Student: The target is an ankyrin repeat domain-containing protein from Vibrio, possibly just one domain of it: MKKVIAAIACSVLLLFSLRPTEDTLMECALGSEIKIFSATSCMSYFNLFGVSDDLNTHLNETYNLSSLLNSPTEYKFFFAEKLIDGGYNINEEVGSSGLPIHSAIINNDTQTLKWLLDRGANPSTVDSISNMNAYEFIEFMQHKNSTPEREEIRKILQDAYLS

The starting design is an 84-residue minibinder: SKMIEILKKLMLIFVNLQKLAAAFALGKSEEVIDFHTDAIKDLVEGLSKEEKKYLREMSLKFVKNVHNEEIAKELKKIVEKVIK

Here is the predicted structure of the unmutated complex.
């Protein structure tokens, strides 16, 4: 027992000594390959130490939730959650960039759409790019070109409306 | 740091790619398409070959996450045209 605790403590101290730079943490958030750290190691770091004020500022000033959720990292939802915990408003546009829920509809991304709804994205919010809420927008998209993917999105939004 | 500056550019490229996706979805004018295309071109102007390669590779990964085939095809053309 004491030897296992000592080994854990030594491992934690070693991780502090190999602490990633802010550059490396930003690479994690954007899904870049990292020589020294796997995505799992990045997630462990952020769970232990949170998102620094500097990184949070960089992400919030120039990045919107839509772009993060479209990033190529399998851990995009983890980093999106950290942004929301840091005060990102899921229902507010950054720089007239549109809402994340509309981006999920455009991209046929049902996984991200469900994730957003679970975290309080409001389909009644109108975005500046389409001048529509999500309910109106999916009907517009289906009218332009009806696809099975858009019908699935429509059903997800209908379920959210009824709940 | 210099890496932070490149990552800020990548974030802005992703913003412009999503705005392009919206423009294609809504049938916006060629003027709107060109505006965001030029914004991406300007972001990479003057960067080294290695930096452009990094931004190109990450931008193409972004495009692969767009599950709308028609829009993804248009975005890919733009990335390959302006990030060389």
């Amino acid at each position: 027992m004491k030897k296992v605790i000592a080994a854990i403590a030594c491992s934690v101290l070693l991780l502090f000594s190999l602490r990633p730079t802010e550059d490396t943490l930003m690479e994690c958030a954007l899904g870049s390959e990292i020589k020294i750290f796997s995505a799992t190691s990045c997630m462990s770091y952020f769970n232990l130490f949170g998102v620094s004020d500097d990184l949070n500022t960089h992400l919030n000033e120039t990045y919107n939730l839509s772009s993060l959720l479209n990033s190529p990292t399998e851990y995009k939802f983890f980093f999106a959650e950290k942004l929301i915990d840091g005060g990102y408003n899921i229902n507010e546009e950054v720089g007239s960039s549109g809402l994340p829920i509309h981006s999920a509809i455009i991209n046929n991304d049902t996984q991200t759409l469900k994730w957003l709804l679970d975290r309080g994205a409001n389909p009644s919010t109108v975005d500046s790019i389409s001048n529509m809420n999500a309910y109106e927008f999916i009907e517009f998209m289906q009218h332009k070109n009806s696809t099975p993917e858009r019908e699935e999105i429509r059903k997800i939004l209908q379920d959210a409306y009824l709940s | 740091s210099k890496m932070i500056e490149i990552l800020k550019k990548l974030m802005l490229i992703f913003v412009n790619l999503q705005k392009l996706a919206a423009a294609f979805a809504l049938g916006k004018s060629e003027e709107v398409i060109d505006f965001h295309t030029d914004a991406i071109k300007d972001l990479v102007e003057g960067l080294s070959k290695e930096e452009k390669k990094y931004l190109r590779e990450m931008s193409l990964k972004f495009v692969k996450n767009v599950h709308n085939e028609e829009i993804a095809k248009e975005l890919k053309k733009i990335v390959e045209k302006v990030i060389k």

How does it sit?

Tutor: All structures and binding changes here are computed, not measured. Helix 1 supplies most of the interface. Binder L7 and M11 lie against target M26 and L30, and binder F14 against target Y63 and P72. Binder Q18 hydrogen-bonds to target N70, S103 and N107, while binder A25 and L26 meet a hydrophobic patch including target I106, F137, F140 and M141. Helix 3 and the following loop add contacts around target P72 and N107.

Student: Imagine a version differing only by K28->M + N65->L + A72->S. How would its affinity compare?

Tutor: Predicted affinity is higher, so it becomes the current lead. In helix 3, binder N65 hydrogen-bonds to the backbone of target S71, whereas L65 rests on target P72, whose nonpolar ring plausibly suits leucine. Binder position 28 only grazes target I129 either way, and position 72 has no lasting contact. The trial cannot apportion the credit.

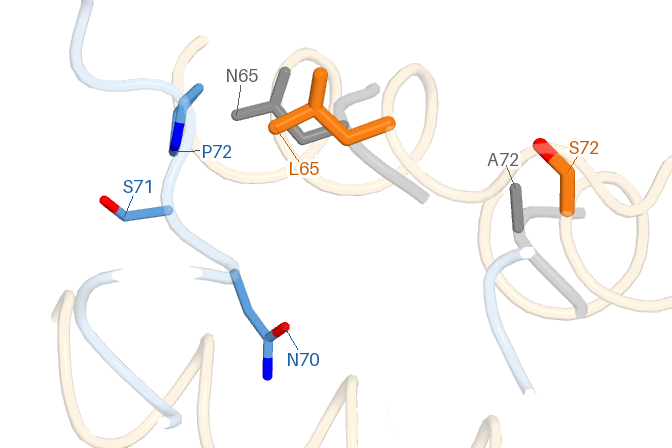
N65->L + A72->S near target N70, S71 and P72, with old side chains gray, new ones orange and target residues blue. Only one of the repeated predictions is pictured each time, with dashes for its possible hydrogen bonds; only those that persist from model to model count as bonds in the text.

Student: After M11->Q + A25->I + L65->Y, does it bind more or less avidly?

Tutor: Far less avidly, by prediction. Binder M11 touches target M26, L30, Y63 and S67, but glutamine keeps only Y63. Binder I25 adds target F137, and binder Y65 leaves target P72 and hydrogen-bonds to K76 and D109. Losing methionine's hydrophobic packing may outweigh those additions.

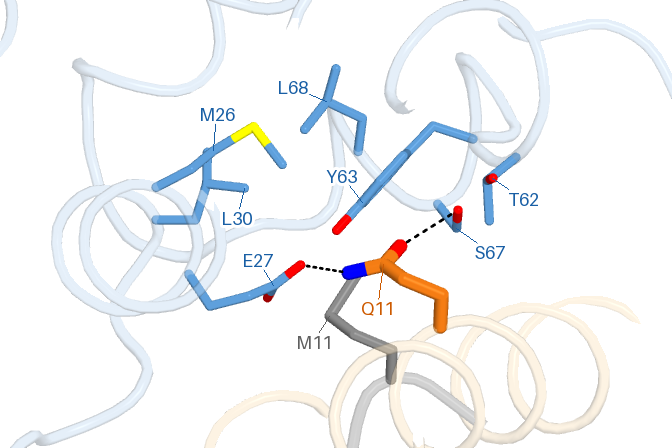
M11->Q near target M26, L30, Y63 and S67.

Student: Would L7->Y + K8->Y + K61->R tighten or loosen the grip?

Tutor: It is predicted to loosen it greatly. In the current lead, binder L7 lies against target E27 and I34, while binder K8 and K61 form salt bridges with target D23 and E33, respectively. The variant cannot be placed reliably, so its contacts are unknown. Added bulk and the lost charge at position 8 are possible causes.

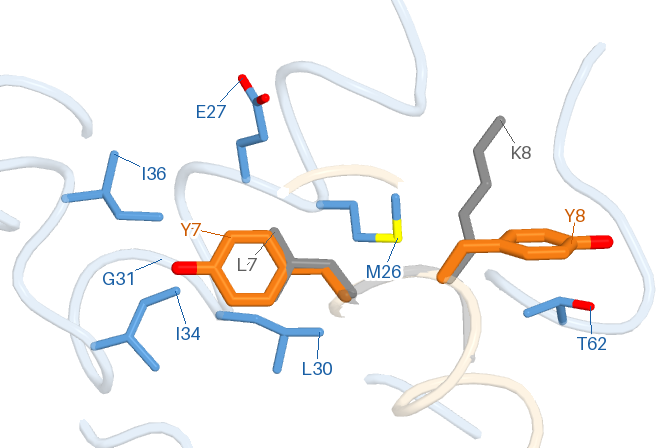
L7->Y + K8->Y, overlaid on the earlier pose, near target M26, E27 and I34.

Student: What does L26->I + H67->F do to complex formation?

Tutor: It is predicted to be strongly disfavoured, with no dependable pose. Binder L26 nestles among target I129, S130, F137 and F140, and the backbone of binder loop residue H67 bonds to target N107 and N108. Isoleucine's earlier branching may fit poorly, or phenylalanine may disturb the loop's polar setting.

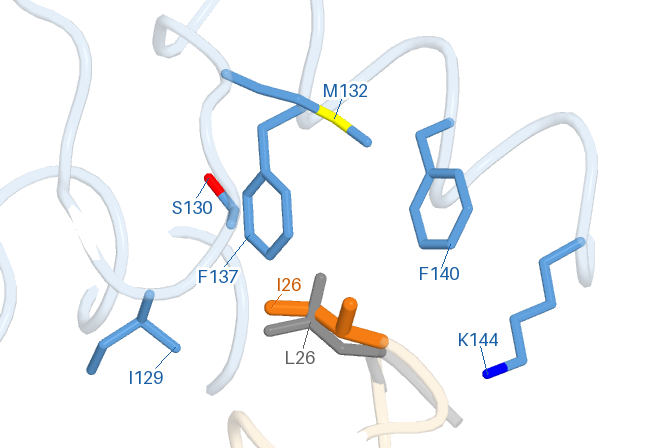
L26->I near target I129, S130, F137 and F140.

Student: Does A22->I + L26->G + K61->F hurt binding?

Tutor: Yes, modelled binding suffers badly, and no clear arrangement emerges. Glycine removes the side chain that meets target F137 and F140, and phenylalanine cannot keep the salt bridge to target E33. Binder A22 only brushes target I106 and I129, but that need not mean there is room for isoleucine.

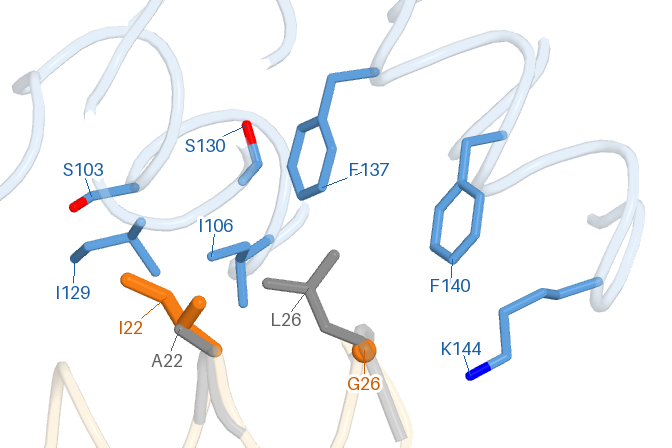
L26->G + A22->I, overlaid on the earlier pose, near target I106, I129 and F137.

Student: Would L7->R + Q18->E be preferred over the current lead?

Tutor: No, the current lead is expected to bind far better. The variant's placement is uncertain, but both substitutions introduce charge: one where leucine meets target I34, the other where glutamine hydrogen-bonds to target N70 and N107. Glutamate's side chain cannot donate hydrogen bonds, which may matter there.

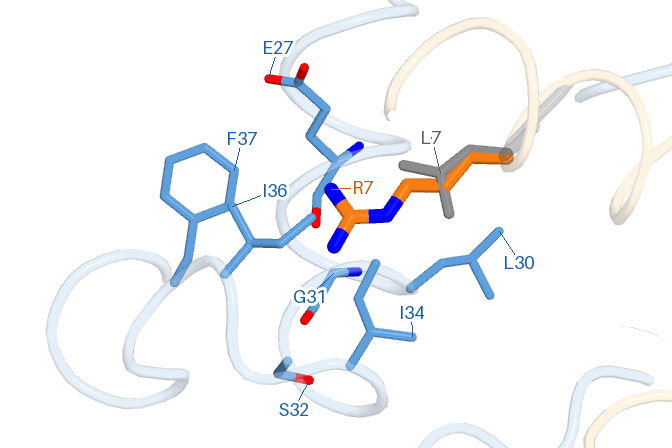
L7->R, overlaid on the earlier pose, near target E27, L30 and I34.

Student: Suppose the only difference is D34->N + N68->D. How does affinity compare?

Tutor: Computed affinity is higher, and this becomes the current lead. Binder loop residue N68 barely reaches target R150, whereas aspartate forms a salt bridge with it. Binder position 34, in helix 2, makes no stable contact either way. The new charge pair is the likeliest explanation, though it is not tested alone and helix 1 contacts also shift.

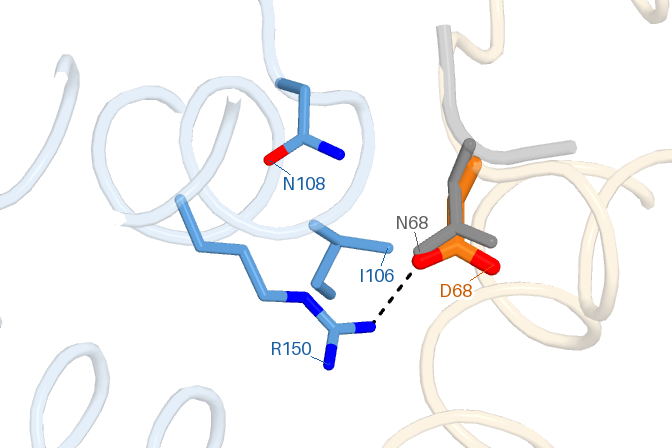
N68->D near target I106, N108 and R150.

Student: After Q18->N + F62->Y + H67->K, is binding more or less avid?

Tutor: Apparently neither; predicted binding is about the same, so the current lead stays. Binder N18 keeps the hydrogen bond to target N70 and trades the one to N107 for S103. Binder Y62 extends its packing from target N70 to S71 and P72. Binder K67 preserves the bonds to target N107 and N108, presumably because they use its backbone.

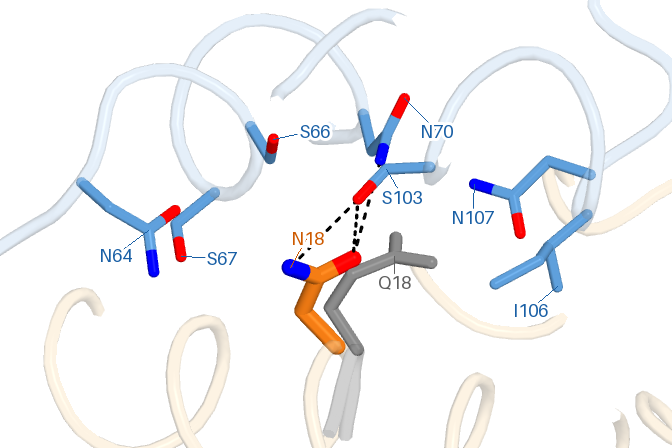
Q18->N near target N70, S103 and N107.

Student: Would K8->M + A22->I + Y54->T tighten or loosen the hold?

Tutor: Loosen it sharply, the prediction says, leaving no trustworthy pose. Methionine cannot replace binder K8's salt bridge to target D23. Binder A22 and Y54 touch the target only lightly, but isoleucine and threonine both branch near the backbone, which may suit their helices less well.

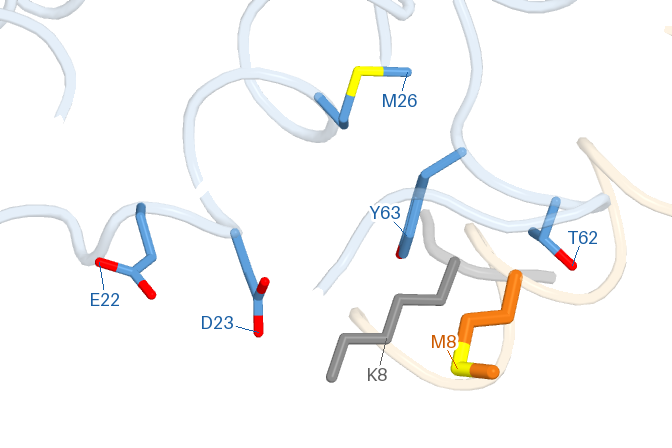
K8->M near target E22, D23 and M26.

Student: What is the forecast for complex formation with L7->T + K8->Y?

Tutor: It is predicted to be heavily disfavoured. Binder L7 now covers target M26, L30 and G31, with binder K8 beside target E22 and D23. In the variant the pose shifts: threonine meets target Y63, tyrosine meets target T62, and binder M11 loses target M26, L30 and L68. The original pair seems to hold helix 1 in register.

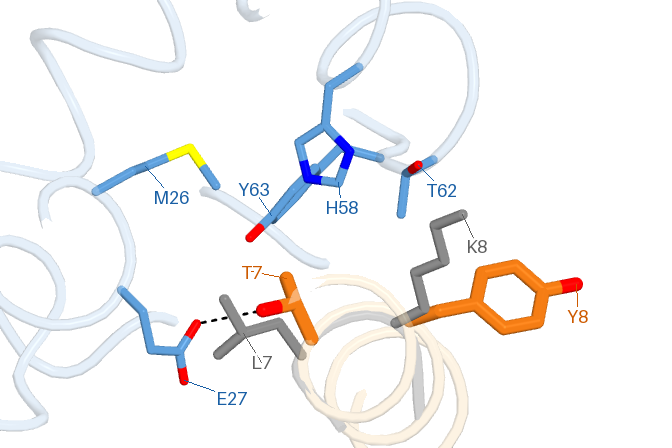
L7->T + K8->Y, with the old binder overlaid on the new pose, near target M26, T62 and Y63.

Student: Does L7->W + A25->H harm binding?

Tutor: Yes, predicted binding is far weaker, and the new contacts cannot be established. Binder A25 sits against target I106 and M141, its backbone bonded to target K144. Histidine may crowd that spot, just as tryptophan may overfill leucine's place beside target L30.

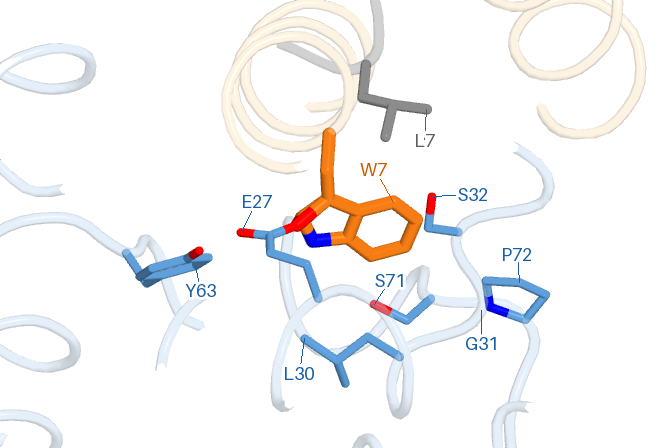
L7->W near target E27, L30 and G31.

Student: Would L7->D + H67->Y engage the target better than the current lead?

Tutor: No, the current lead wins by a wide predicted margin. Aspartate would put negative charge beside hydrophobic target M26 and L30, which is probably costly. Tyrosine puts a larger ring beside target N108. Without a settled pose, neither explanation can be checked.

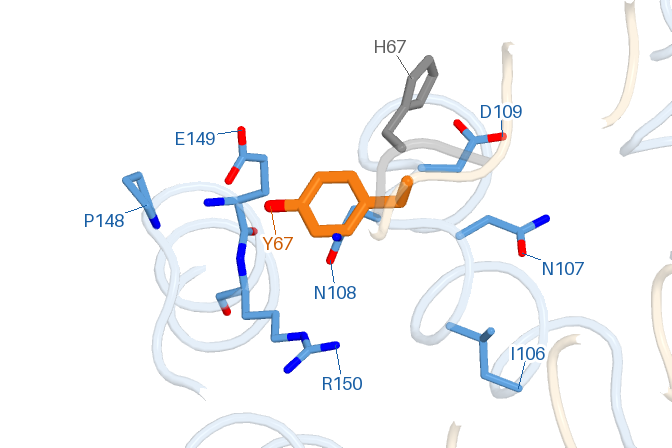
H67->Y, overlaid on the earlier pose, near target N107, N108 and D109.

Student: Imagine F14->E + Y54->G + F62->L. Where would affinity stand?

Tutor: Far lower, as modelled, with the binder's position unresolved. Binder F14 rests on target S71 and P72, binder F62 on target N70, and binder Y54 skims target L30. Removing these rings together probably sacrifices packing, and glycine may also destabilize helix 3.

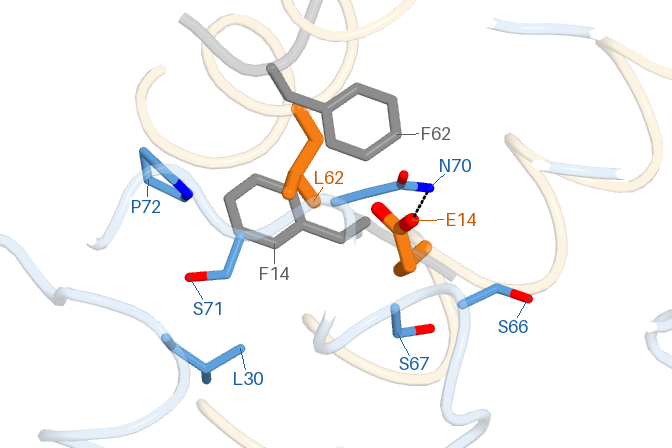
F14->E + F62->L near target N70, S71 and P72.

Student: After K19->A + Y54->F, does it bind more or less avidly?

Tutor: Much less avidly, the prediction suggests. Binder K19, in helix 1, hydrogen-bonds to the backbone of target S96 and leans on S97; alanine keeps no lasting contact. Binder F54 gains target S32, but binder K8 loses its salt bridge to target D23. Lysine's reach to the target loop may matter, though its effect is not isolated.

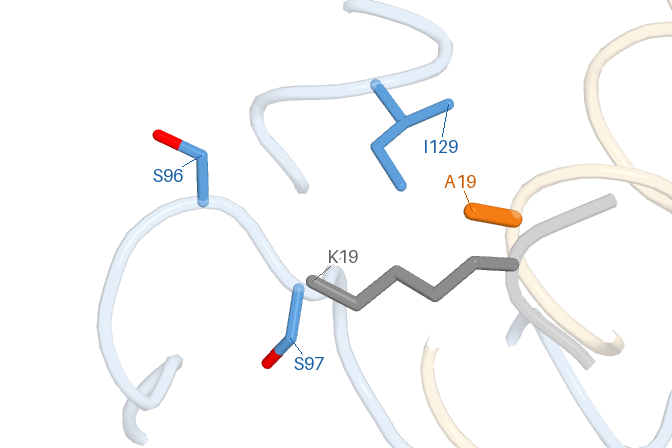
K19->A near target S96, S97 and I129.

Student: Would F14->T + A25->D + G27->D tighten or loosen the grip?

Tutor: The expected grip is far looser, and no reliable pose results. Threonine offers target P72 less surface than phenylalanine. Binder A25 and loop residue G27 are near target K144, but any attraction for aspartate may be outweighed by placing charge against target I106 and M141.

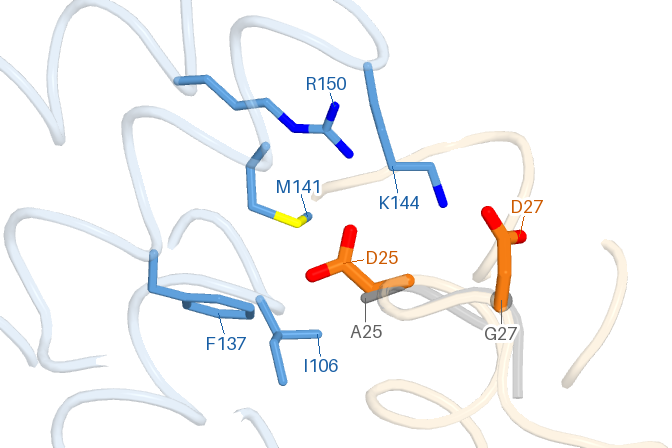
A25->D + G27->D, overlaid on the earlier pose, near target I106, M141 and K144.

Student: How would A25->Y + L65->R affect complex formation?

Tutor: It is predicted to be greatly disfavoured. Binder Y25 keeps target M141 and hydrogen-bonds to R150, but loses I106 and K144. Binder R65 gains a salt bridge to target D109, yet sits near positively charged target K76. Both it and binder F14 lose target P72, so the new polar contacts apparently fail to repay lost packing.

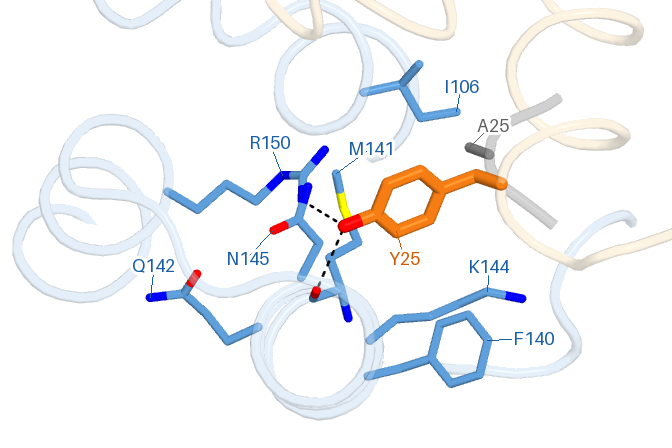
A25->Y near target I106, M141, K144 and R150.

Student: Does V15->L + K61->L + I71->Q hurt binding?

Tutor: Yes, the computed loss is large. Binder position 15 trades packing against target Y63 for a backbone hydrogen bond to target S67. Binder L61 retains target P72, but binder L65 loses it, and binder Q71 remains marginal to the interface. These modest changes do not explain so large a drop.

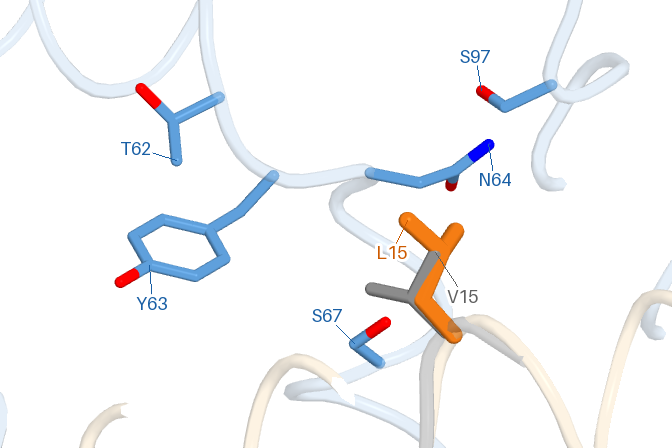
V15->L near target T62, Y63 and S67.

Student: Would F14->P + L26->F be preferred over the current lead?

Tutor: No, the current lead is predicted to bind far better, and the variant has no convincing placement. Proline removes the ring that meets target S71 and P72 and may kink helix 1. Phenylalanine may be too bulky for leucine's site beside target F137 and F140.

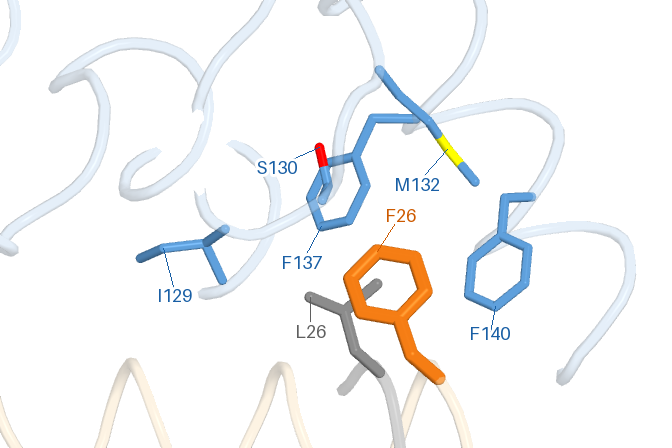
L26->F near target I129, F137 and F140.

Student: Which design is best overall?

Tutor: The one carrying K28->M + D34->N + N65->L + N68->D + A72->S, which is predicted to bind far better than the start, with a confidently modelled interface: SKMIEILKKLMLIFVNLQKLAAAFALGMSEEVINFHTDAIKDLVEGLSKEEKKYLREMSLKFVKLVHDEEISKELKKIVEKVIK

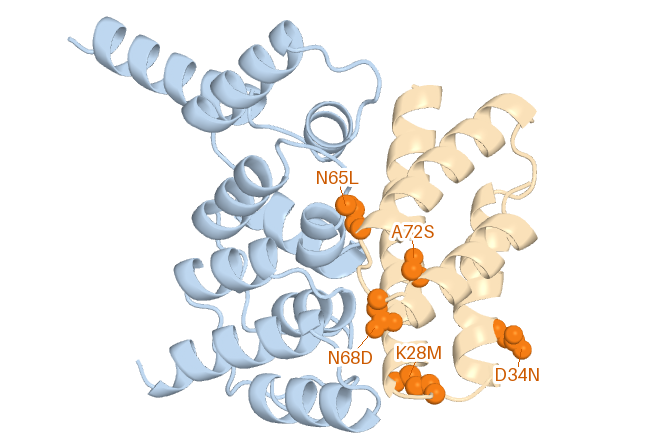
The final complex, with the target pale blue, the binder pale orange and side chains that differ from the start as orange spheres.

Student: What does this target want from a binder?

Tutor: The predictions favour a closely fitted hydrophobic face on helix 1: binder L7 and M11 against target M26 and L30, binder F14 against target P72, small binder A25 beside target I106 and M141, and binder L26 against target F137 and F140. They also favour leucine at binder position 65, again on target P72.

Around that face they favour matched polar groups: binder K8 with target D23, binder D68 with target R150, binder K19 with the backbone of target S96, and an amide at binder position 18 facing target N70. Binder position 67 bonds through its backbone and accepts histidine or lysine, while variants with phenylalanine or tyrosine there fare poorly.

The predictions argue against adding charge or bulk to the hydrophobic face, or trading its packing for polar contacts. Every trial replacing binder L7, F14, A25 or L26 is predicted to be far worse, although substitutions always come in groups, so each position's role remains an inference.